Shaping a minibinder against a bacterial DUF2203 protein

The target is a bacterial DUF2203 domain-containing protein, possibly just one domain of it: MSDEPEDTLEADGELPGRRLYTVAGANALIPHLGRVFDRLDAGRVQIQELVEELASLGVQIGHAVPPPLAADPEVRPLLEVLFEVNEELREVLSELSELGVEIKGLDGLVDVRSRYEGRIVYLCWRRGEPAFTHWHELEAGFPGRAPILEADDFEGTLLV

The starting binder is a 64-residue helical miniprotein: SSEEEEKVKESLKELAKFLAKFKDSEAAREKLKEIQEALERGYTLEELYALAIRVIKVLLSISR

Predicted structure:
């Protein structure tokens, strides 16, 4: 109870600093990243189903919707769940941001910052890969990623 | 209530940070602009709730 992993540091504030990851530190994120994308997938389906059920009751998600407390009793439970799901998805995304994890595609593209040869780069991971095995320059993106040849060349540090 | 309004506004501000990371998406830029307008113009609670749902739907549709 008194010990926490070193890699659970927050990624708040960012200015003047940002979280940097070693390859091992980035790999430690993967179980959590998997759960995040599973939750996002489930959330998309949940929202779609709730929107369809609301539409069957004559409520469209347009410019405005009644807040749950002002809604008819038949509609209110659906709006309550919809907003709960909406907030849960926002919280999941916010947790990643606080860890310095950048989602570059909600289909499962993730970058985290590292230091390589004295400069900031991205360690790159796609959902389904067993590890962070590629990196790229900040401006290169996923198509420009290269294999990690020596994991120890990538330095992590606490961002300040 | 003004507590609920503040909570939804804060949620929208956090979602805007994510939208900003998808600078090549016209849909993301459009929603980011809508959030800025909502925060500046004082949207009603009904409008804020609807916007928050539409923003999440756009974020979830920005794939690949």
């Amino acid at each position: 109870m008194s010990d926490e992993p070193e890699d659970t540091l927050e990624a708040d504030g960012e200015l003047p600093g940002r979280r940097l990851y070693t390859v091992a530190g980035a790999n430690a994120l993967i179980p959590h990243l998997g759960r995040v994308f599973d939750r996002l997938d489930a959330g998309r389906v949940q929202i779609q189903e709730l929107v369809e059920e609301l539409a069957s009751l004559g409520v469209q998600i347009g410019h405005a919707v009644p807040p749950p407390l002002a809604a008819d009793p038949e509609v209110r439970p659906l709006l309550e769940v919809l907003f709960e799901v909406n907030e849960e998805l926002r919280e999941v995304l916010s947790e990643l941001s606080e860890l310095g994890v950048e989602i570059k595609g909600l289909d499962g593209l993730v970058d985290v910052r590292s230091r390589y040869e004295g400069r900031i780069v991205y360690l790159c991971w796609r959902r389904g890969e067993p590890a962070f095995t590629h990196w790229h320059e900040l401006e290169a993106g996923f198509p420009g990623r290269a294999p990690i040849l020596e994991a120890d060349d990538f330095e992590g540090t606490l961002l300040v | 209530s003004s507590e609920e309004e503040e909570k939804v506004k804060e949620s929208l501000k956090e979602l805007a940070k994510f939208l900003a990371k998808f600078k090549d998406s016209e849909a993301a830029r459009e929603k980011l602009k809508e959030i800025q307008e909502a925060l500046e113009r004082g949207y009603t609670l009904e409008e804020l709730y609807a916007l928050a749902i539409r923003v999440i739907k756009v974020l979830l549709s920005i794939s690949r």

The binder's first helix lies along the target helix bearing Glu87, Arg90 and Leu93. Its third helix runs from the target's loop at His63 to Pro67, past Phe83 and Asn86, to Leu40 and Arg44, and its tail reaches the target's Asp107. Every structure and binding outcome here is a computational prediction, not a measurement.

The first mutant combines F22L, L59V and L60Y. Binder Phe22 rests on target Lys104, Leu59 grazes target Leu106, and Leu60 sits against target Leu40 and Arg44. Is the mutant predicted to bind less well than the starting design?

Result: Yes, its predicted binding is much weaker. Tyr60 reaches target Gly43, Ile47 and Leu106 but leaves Leu40, and binder Ser11 loses its hydrogen bonds to target Glu87 and Arg90. A hydroxyl may be awkward in this largely nonpolar patch.

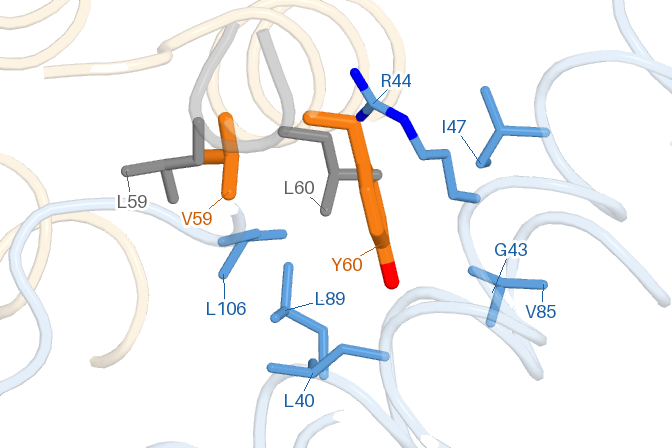
L60Y and L59V near target Leu40, Arg44 and Leu106, with old side chains gray, new ones orange and target residues blue. Throughout, dashed lines are the polar contacts of just the one model drawn; a bond that most other predictions lack is treated as absent in the text.

Next come E4N, L15E, E47R and R64N. Binder Glu4 has no steady contact, while Leu15 touches target Arg90, Glu47 hydrogen-bonds to target His63, and Arg64 pairs with target Asp107. How do these mutations rate?

Result: Very harmful, most likely. No dependable binding arrangement emerges. Losing a salt bridge and a nonpolar contact together could be responsible.

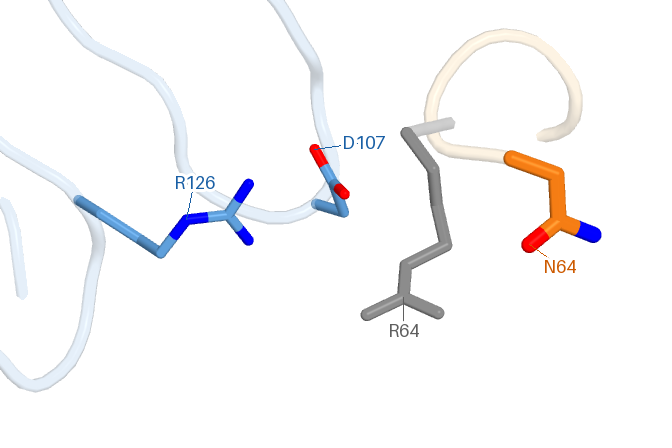
R64N beside target Asp107 and Arg126, overlaid on the earlier pose.

F22Y, I53T and S63K alter binder Phe22, on target Lys104; Ile53, nestled among target Ile61, Leu82, Phe83 and Asn86; and Ser63, on target Asp107. Is this a gain in predicted affinity?

Result: No, predicted affinity falls sharply. Thr53 hydrogen-bonds to target Asn86 but loses Phe83, and the binder shifts, giving up its backbone hydrogen bond to target Val65. Threonine is probably too small and polar for this hydrophobic cluster.

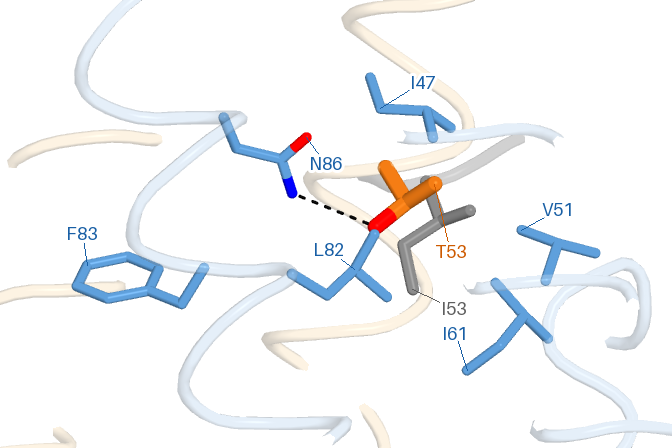
I53T among target Ile61, Leu82, Phe83 and Asn86.

Take E4Q, S11P, E47S and I56F. Binder Glu4 is free, Ser11 bonds to target Glu87 and Arg90, Glu47 to target His63, and Ile56 touches target Asn86 and Leu89. Is this mutant expected to bind less well than the running best?

Result: Yes, far less well in the prediction, with no reliable placement. Proline removes the serine hydroxyl and may disturb the first helix, while a rigid ring may fit poorly at 56.

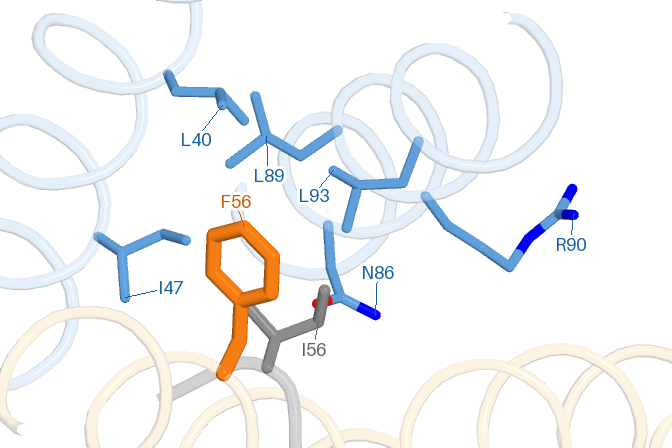
I56F near target Asn86, Leu89, Arg90 and Leu93.

L59K, L60Q and S63D replace binder Leu59, at the edge of target Leu106; Leu60, on target Leu40 and Arg44; and Ser63, on target Asp107. What is their predicted effect on binding?

Result: Most likely severe harm. The binder's position becomes uncertain. Two leucines turn polar, and the new aspartate could repel target Asp107.

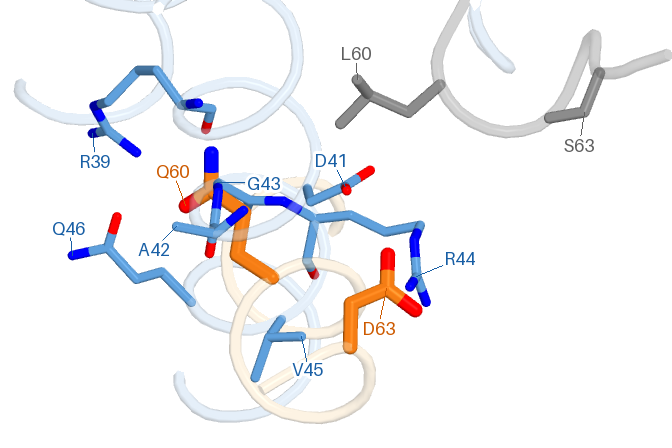
L60Q and S63D overlaid on the earlier pose, with target Arg39 and Asp41 through Gln46.

Another mutant carries L45Y, L60Q and I62M. Binder Leu45 touches target Pro67, Leu60 meets target Leu40 and Arg44, and Ile62 brushes target Leu106. Does computed affinity rise?

Result: No, it is predicted to drop steeply, again without a trustworthy complex. L60Q is shared with the previous mutant, suggesting that this position needs a hydrophobic side chain, though neither isolates it.

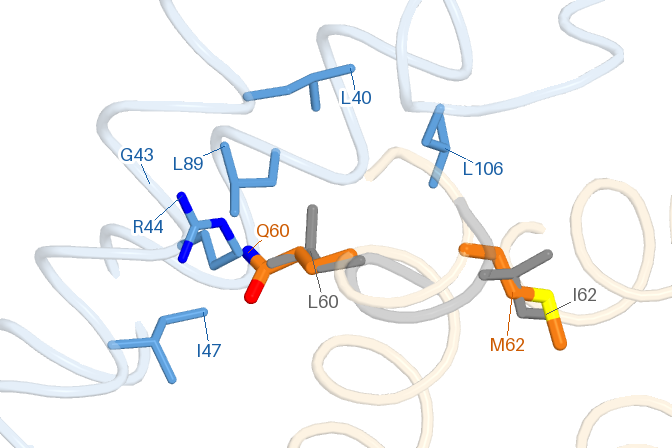
L60Q and I62M near target Leu40, Arg44 and Leu106, overlaid on the earlier pose.

Consider A52V, I62L and R64P. The backbone of binder Ala52 hydrogen-bonds to target Asn86, Ile62 skims target Leu106, and Arg64 forms the salt bridge to target Asp107. Is binding expected to weaken?

Result: Yes, the predicted binding is much weaker. Both the backbone bond and the salt bridge disappear, and Leu62 makes no lasting contact. Branched valine may hinder the close approach to target Asn86.

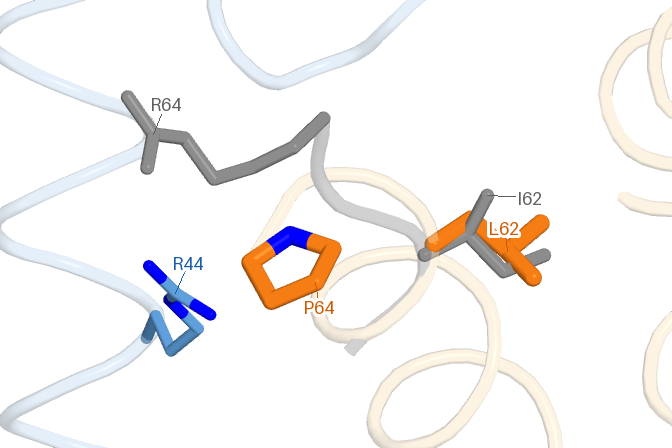
R64P and I62L with target Arg44, the old binder overlaid on the new pose.

E14D, A52P and L60F change binder Glu14, lying on target Arg90; Ala52, bonded to target Asn86; and Leu60, against target Leu40 and Arg44. How should this combination be rated?

Result: Beneficial, most likely, and all three mutations enter the running best. Asp14 forms a salt bridge with target Arg90 and a hydrogen bond to Ser94. Pro52 keeps the backbone bond. Phe60 retains leucine's partners and adds target Leu89 and Leu106, plausibly filling the patch without tyrosine's polar tip. The credit cannot be divided among them.

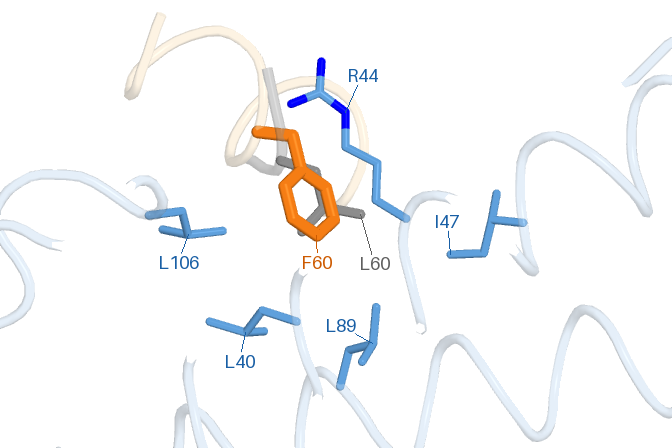
L60F among target Leu40, Arg44, Ile47, Leu89 and Leu106.

On this background come L15Q, K21N and E47Q. Binder Leu15 lies on target Arg90, Lys21 hydrogen-bonds to target Ser97, and Glu47 leans on target His63. Do they raise the modelled affinity?

Result: No, a large loss is predicted. All three new residues make only glancing contacts, and binder Ser11 loses its bond to target Arg90. Glutamine may be a poor partner for the hydrocarbon stretch of that arginine.

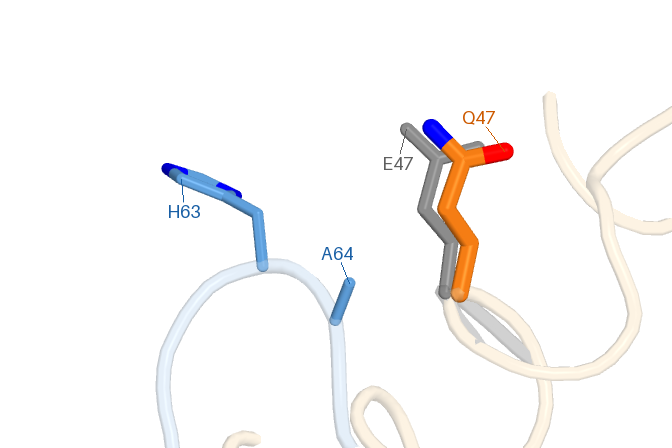
E47Q beside target His63 and Ala64.

L15Q, F22K and L45E replace binder residues that touch target Arg90, Lys104 and Pro67, respectively. Is this mutant expected to fall behind the running best?

Result: Yes, far behind in predicted binding, and it finds no convincing placement. Three hydrophobic side chains become polar or charged, and Lys22 could also repel target Lys104.

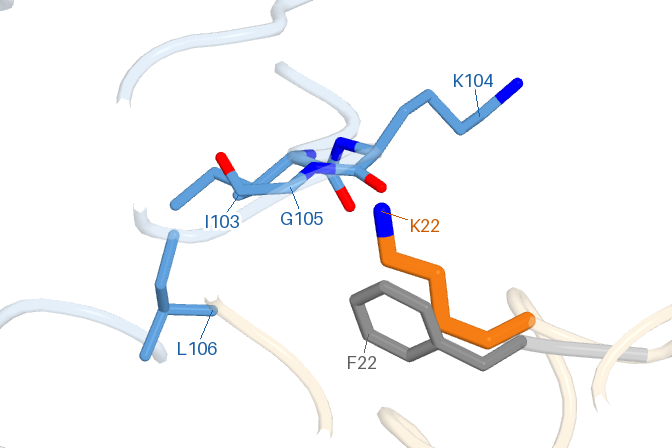
F22K near target Ile103 through Leu106, overlaid on the earlier pose.

Now take K21Y, E34K, A50V and S63W. Binder Lys21 bonds to target Ser97, Glu34 grazes target His63, Ala50 fits against target Ala64 and Val65, and Ser63 bonds to the backbone of target Leu106. How does the set rate?

Result: Strongly harmful, most likely. The complex cannot be modelled with confidence. Added bulk at 50 and 63 may crowd the two target loops.

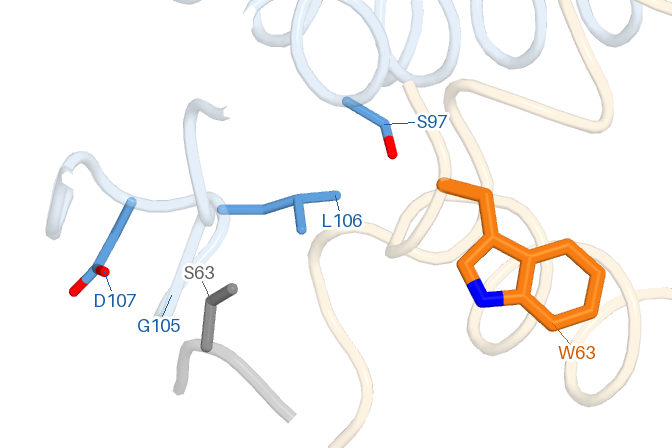
S63W near target Gly105, Leu106 and Asp107, overlaid on the earlier pose.

E4A, L15R, K21R and A50V affect binder Glu4, just reaching target Leu69; Leu15, on target Arg90; Lys21, on target Ser97; and Ala50, on target Ala64 and Val65. Is this a predicted affinity gain?

Result: No, computed affinity is far lower, with no settled arrangement. Arg15 would put a positive charge beside target Arg90, and valine again may be too large at 50.

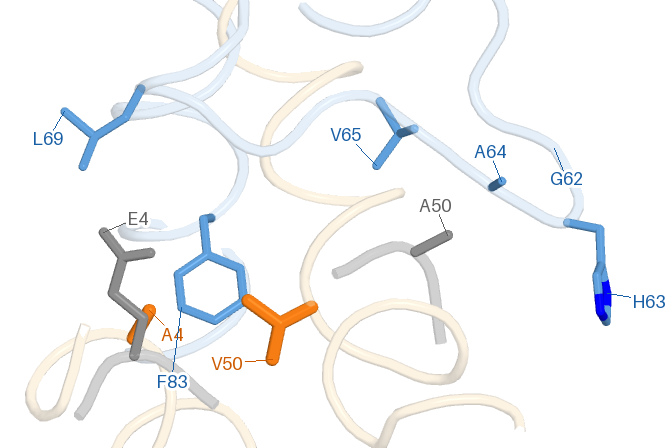
A50V and E4A with target Gly62 through Val65, Leu69 and Phe83, overlaid on the earlier pose.

The next mutant has F18I, K21N and R41G. Binder Phe18 touches target Leu93, Ile103 and Leu106, Lys21 bonds to target Ser97, and Arg41 sits in a loop without a steady target partner. Is it expected to bind less well than the running best?

Result: No, it is predicted to bind better, and all three mutations are carried forward. Ile18 keeps only target Leu93, Asn21 settles against target Glu102, and binder Ile56 regains target Leu89. Gly41 stays out of contact, though glycine may ease the loop's turn. The contacts do not clearly explain the gain.

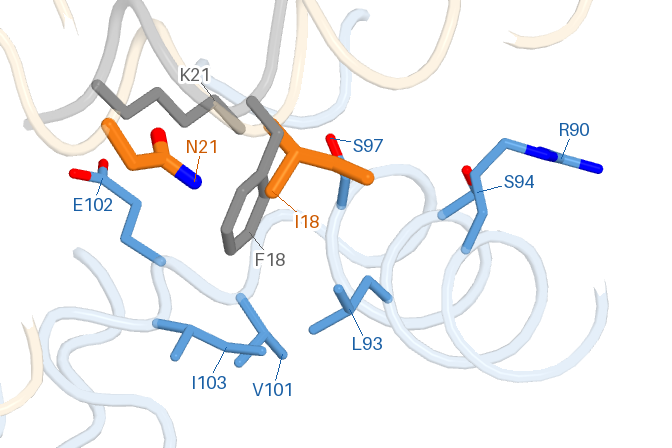
F18I and K21N near target Leu93, Ser97, Glu102 and Ile103.

Of the binder residues changed by K13R, L15F and S61E, only Leu15 steadily touches the target, at Arg90. What is the verdict on predicted binding?

Result: Neutral, most likely, so the running best stands. Phe15 lies on target Arg90 as leucine does, and the other two remain out of contact. Either hydrophobic side chain seems to serve.

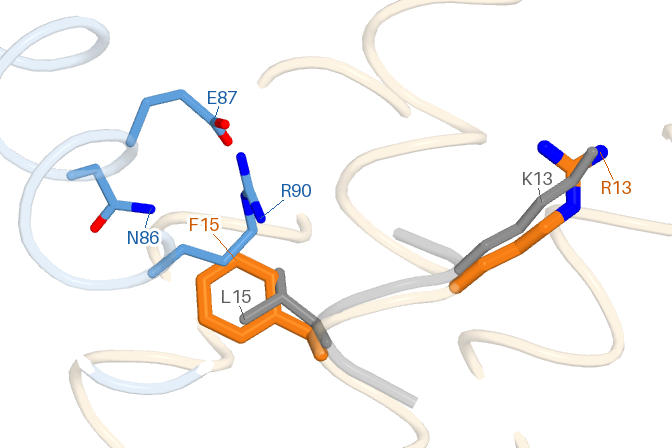
L15F and K13R with target Asn86, Glu87 and Arg90.

V8L, L15F, I56M and S63V come together. Binder Val8 has no steady partner, Leu15 meets target Arg90, Ile56 touches target Asn86 and Leu89, and Ser63 rests on target Gly105 and Leu106. Do these mutations increase computed affinity?

Result: Yes, predicted affinity improves, and all four are kept. Met56 extends to target Arg90 and Leu93 while holding its earlier partners, and binder Arg64 picks up target Leu109. Phe15 stays on Arg90, Leu8 is free, and Val63 only brushes target Asp107. Methionine's flexible reach is a plausible cause, though it is not tested alone.

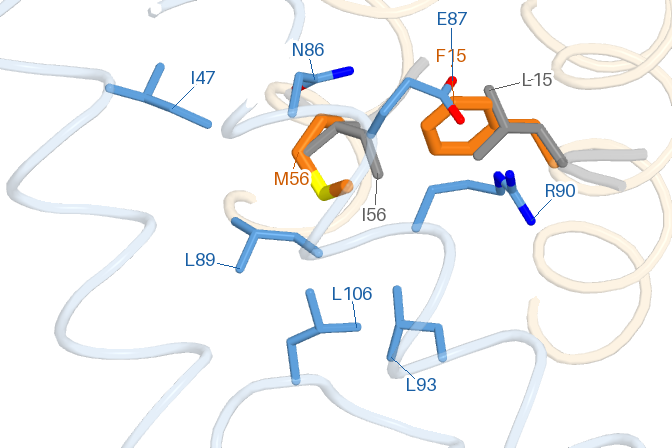
I56M and L15F near target Asn86, Leu89, Arg90 and Leu93.

D14N, A50L and M56Y replace binder Asp14, paired with target Arg90; Ala50, against target His63 to Val65; and Met56, spanning target Asn86, Leu89, Arg90 and Leu93. Is binding expected to suffer?

Result: Yes, it is predicted to weaken greatly. The binder moves, and Asn14 trades the salt bridge for a hydrogen bond to target Ser97. Leu50 touches target Ala64 and Phe83, and Tyr56 touches target Ile47 and Leu89. Bulk at 50 and a ring at 56 may force the shift, in keeping with earlier mutants.

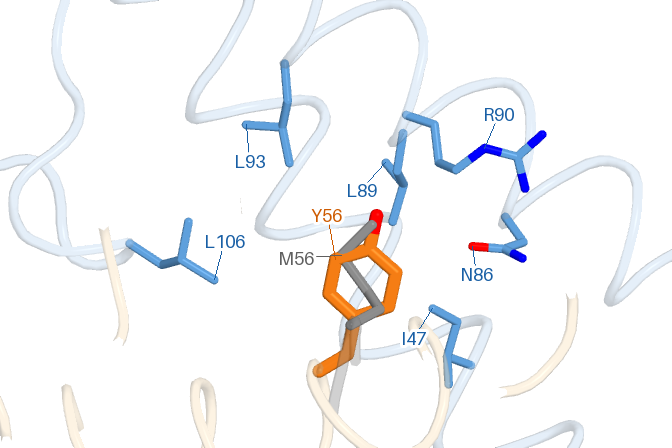
M56Y near target Ile47, Asn86, Leu89 and Leu93.

F15Y, P52Q and L59A alter binder Phe15, on target Arg90; Pro52, bonded through its backbone to target Asn86; and Leu59, on target Leu106. How do they rate?

Result: Very harmful, most likely. Tyr15 and Gln52 both hydrogen-bond to target Asn86, but the binder slides, Ile53 loses that residue and Ala59 loses contact altogether. The new polar bonds apparently cannot repay the lost packing.

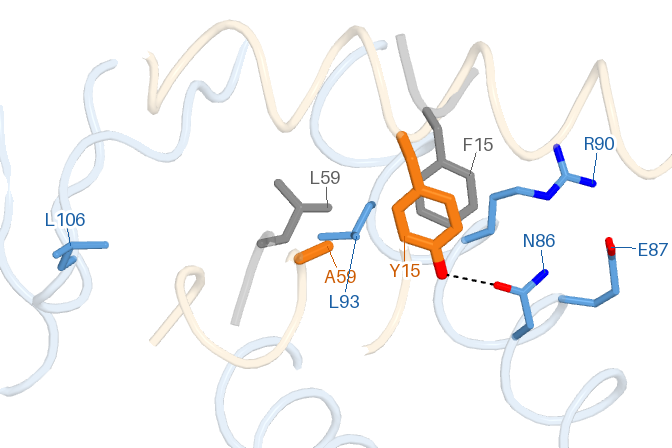
F15Y and L59A with target Asn86, Arg90 and Leu106.

The best design overall carries V8L, E14D, L15F, F18I, K21N, R41G, A52P, I56M, L60F and S63V. It is predicted to bind far better than the start, with a confidently modelled interface: SSEEEEKLKESLKDFAKILANFKDSEAAREKLKEIQEALEGGYTLEELYALPIRVMKVLFSIVR

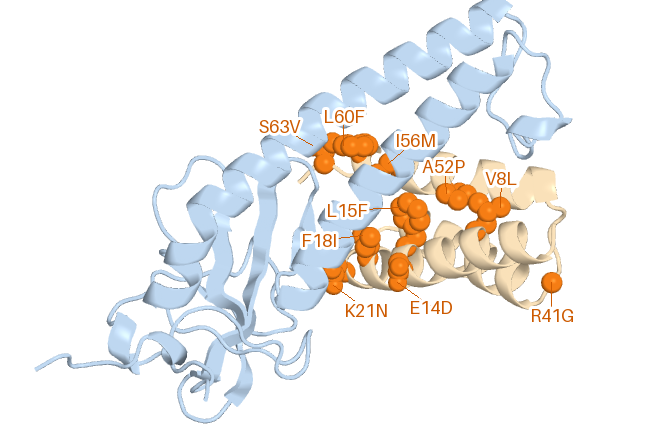
The whole final complex, with the target pale blue, the binder pale orange and side chains that differ from the start as orange spheres.

Because the mutations always come in groups, preferences at single positions are inferences. The predictions favor a hydrophobic face on the binder's third helix: Ile53 against target Ile61, Leu82 and Phe83, flexible Met56 over target Leu89 and Leu93, Leu59 on target Leu106, and Phe60 between target Leu40 and Leu106. They favor compact residues where the chains come close, with Ala50 at the target's His63 loop and Pro52 or alanine at target Asn86. Binder Leu45 and Tyr49 cover target Pro67, while the Glu46 backbone bonds to target Val65.

On the first helix, the predictions favor surrounding target Arg90 with an acid at 14, leucine or phenylalanine at 15 and a hydrophobic residue at 18. Binder Ser11 bonds to target Glu87, and Phe22 covers target Ile103 and Lys104. The changes to avoid appear to be polar groups at 15, 53 and 60, extra bulk at 50, aromatic rings at 56, large or charged residues at 63, and the replacements tried for binder Phe22, Glu47, Leu59 and Arg64.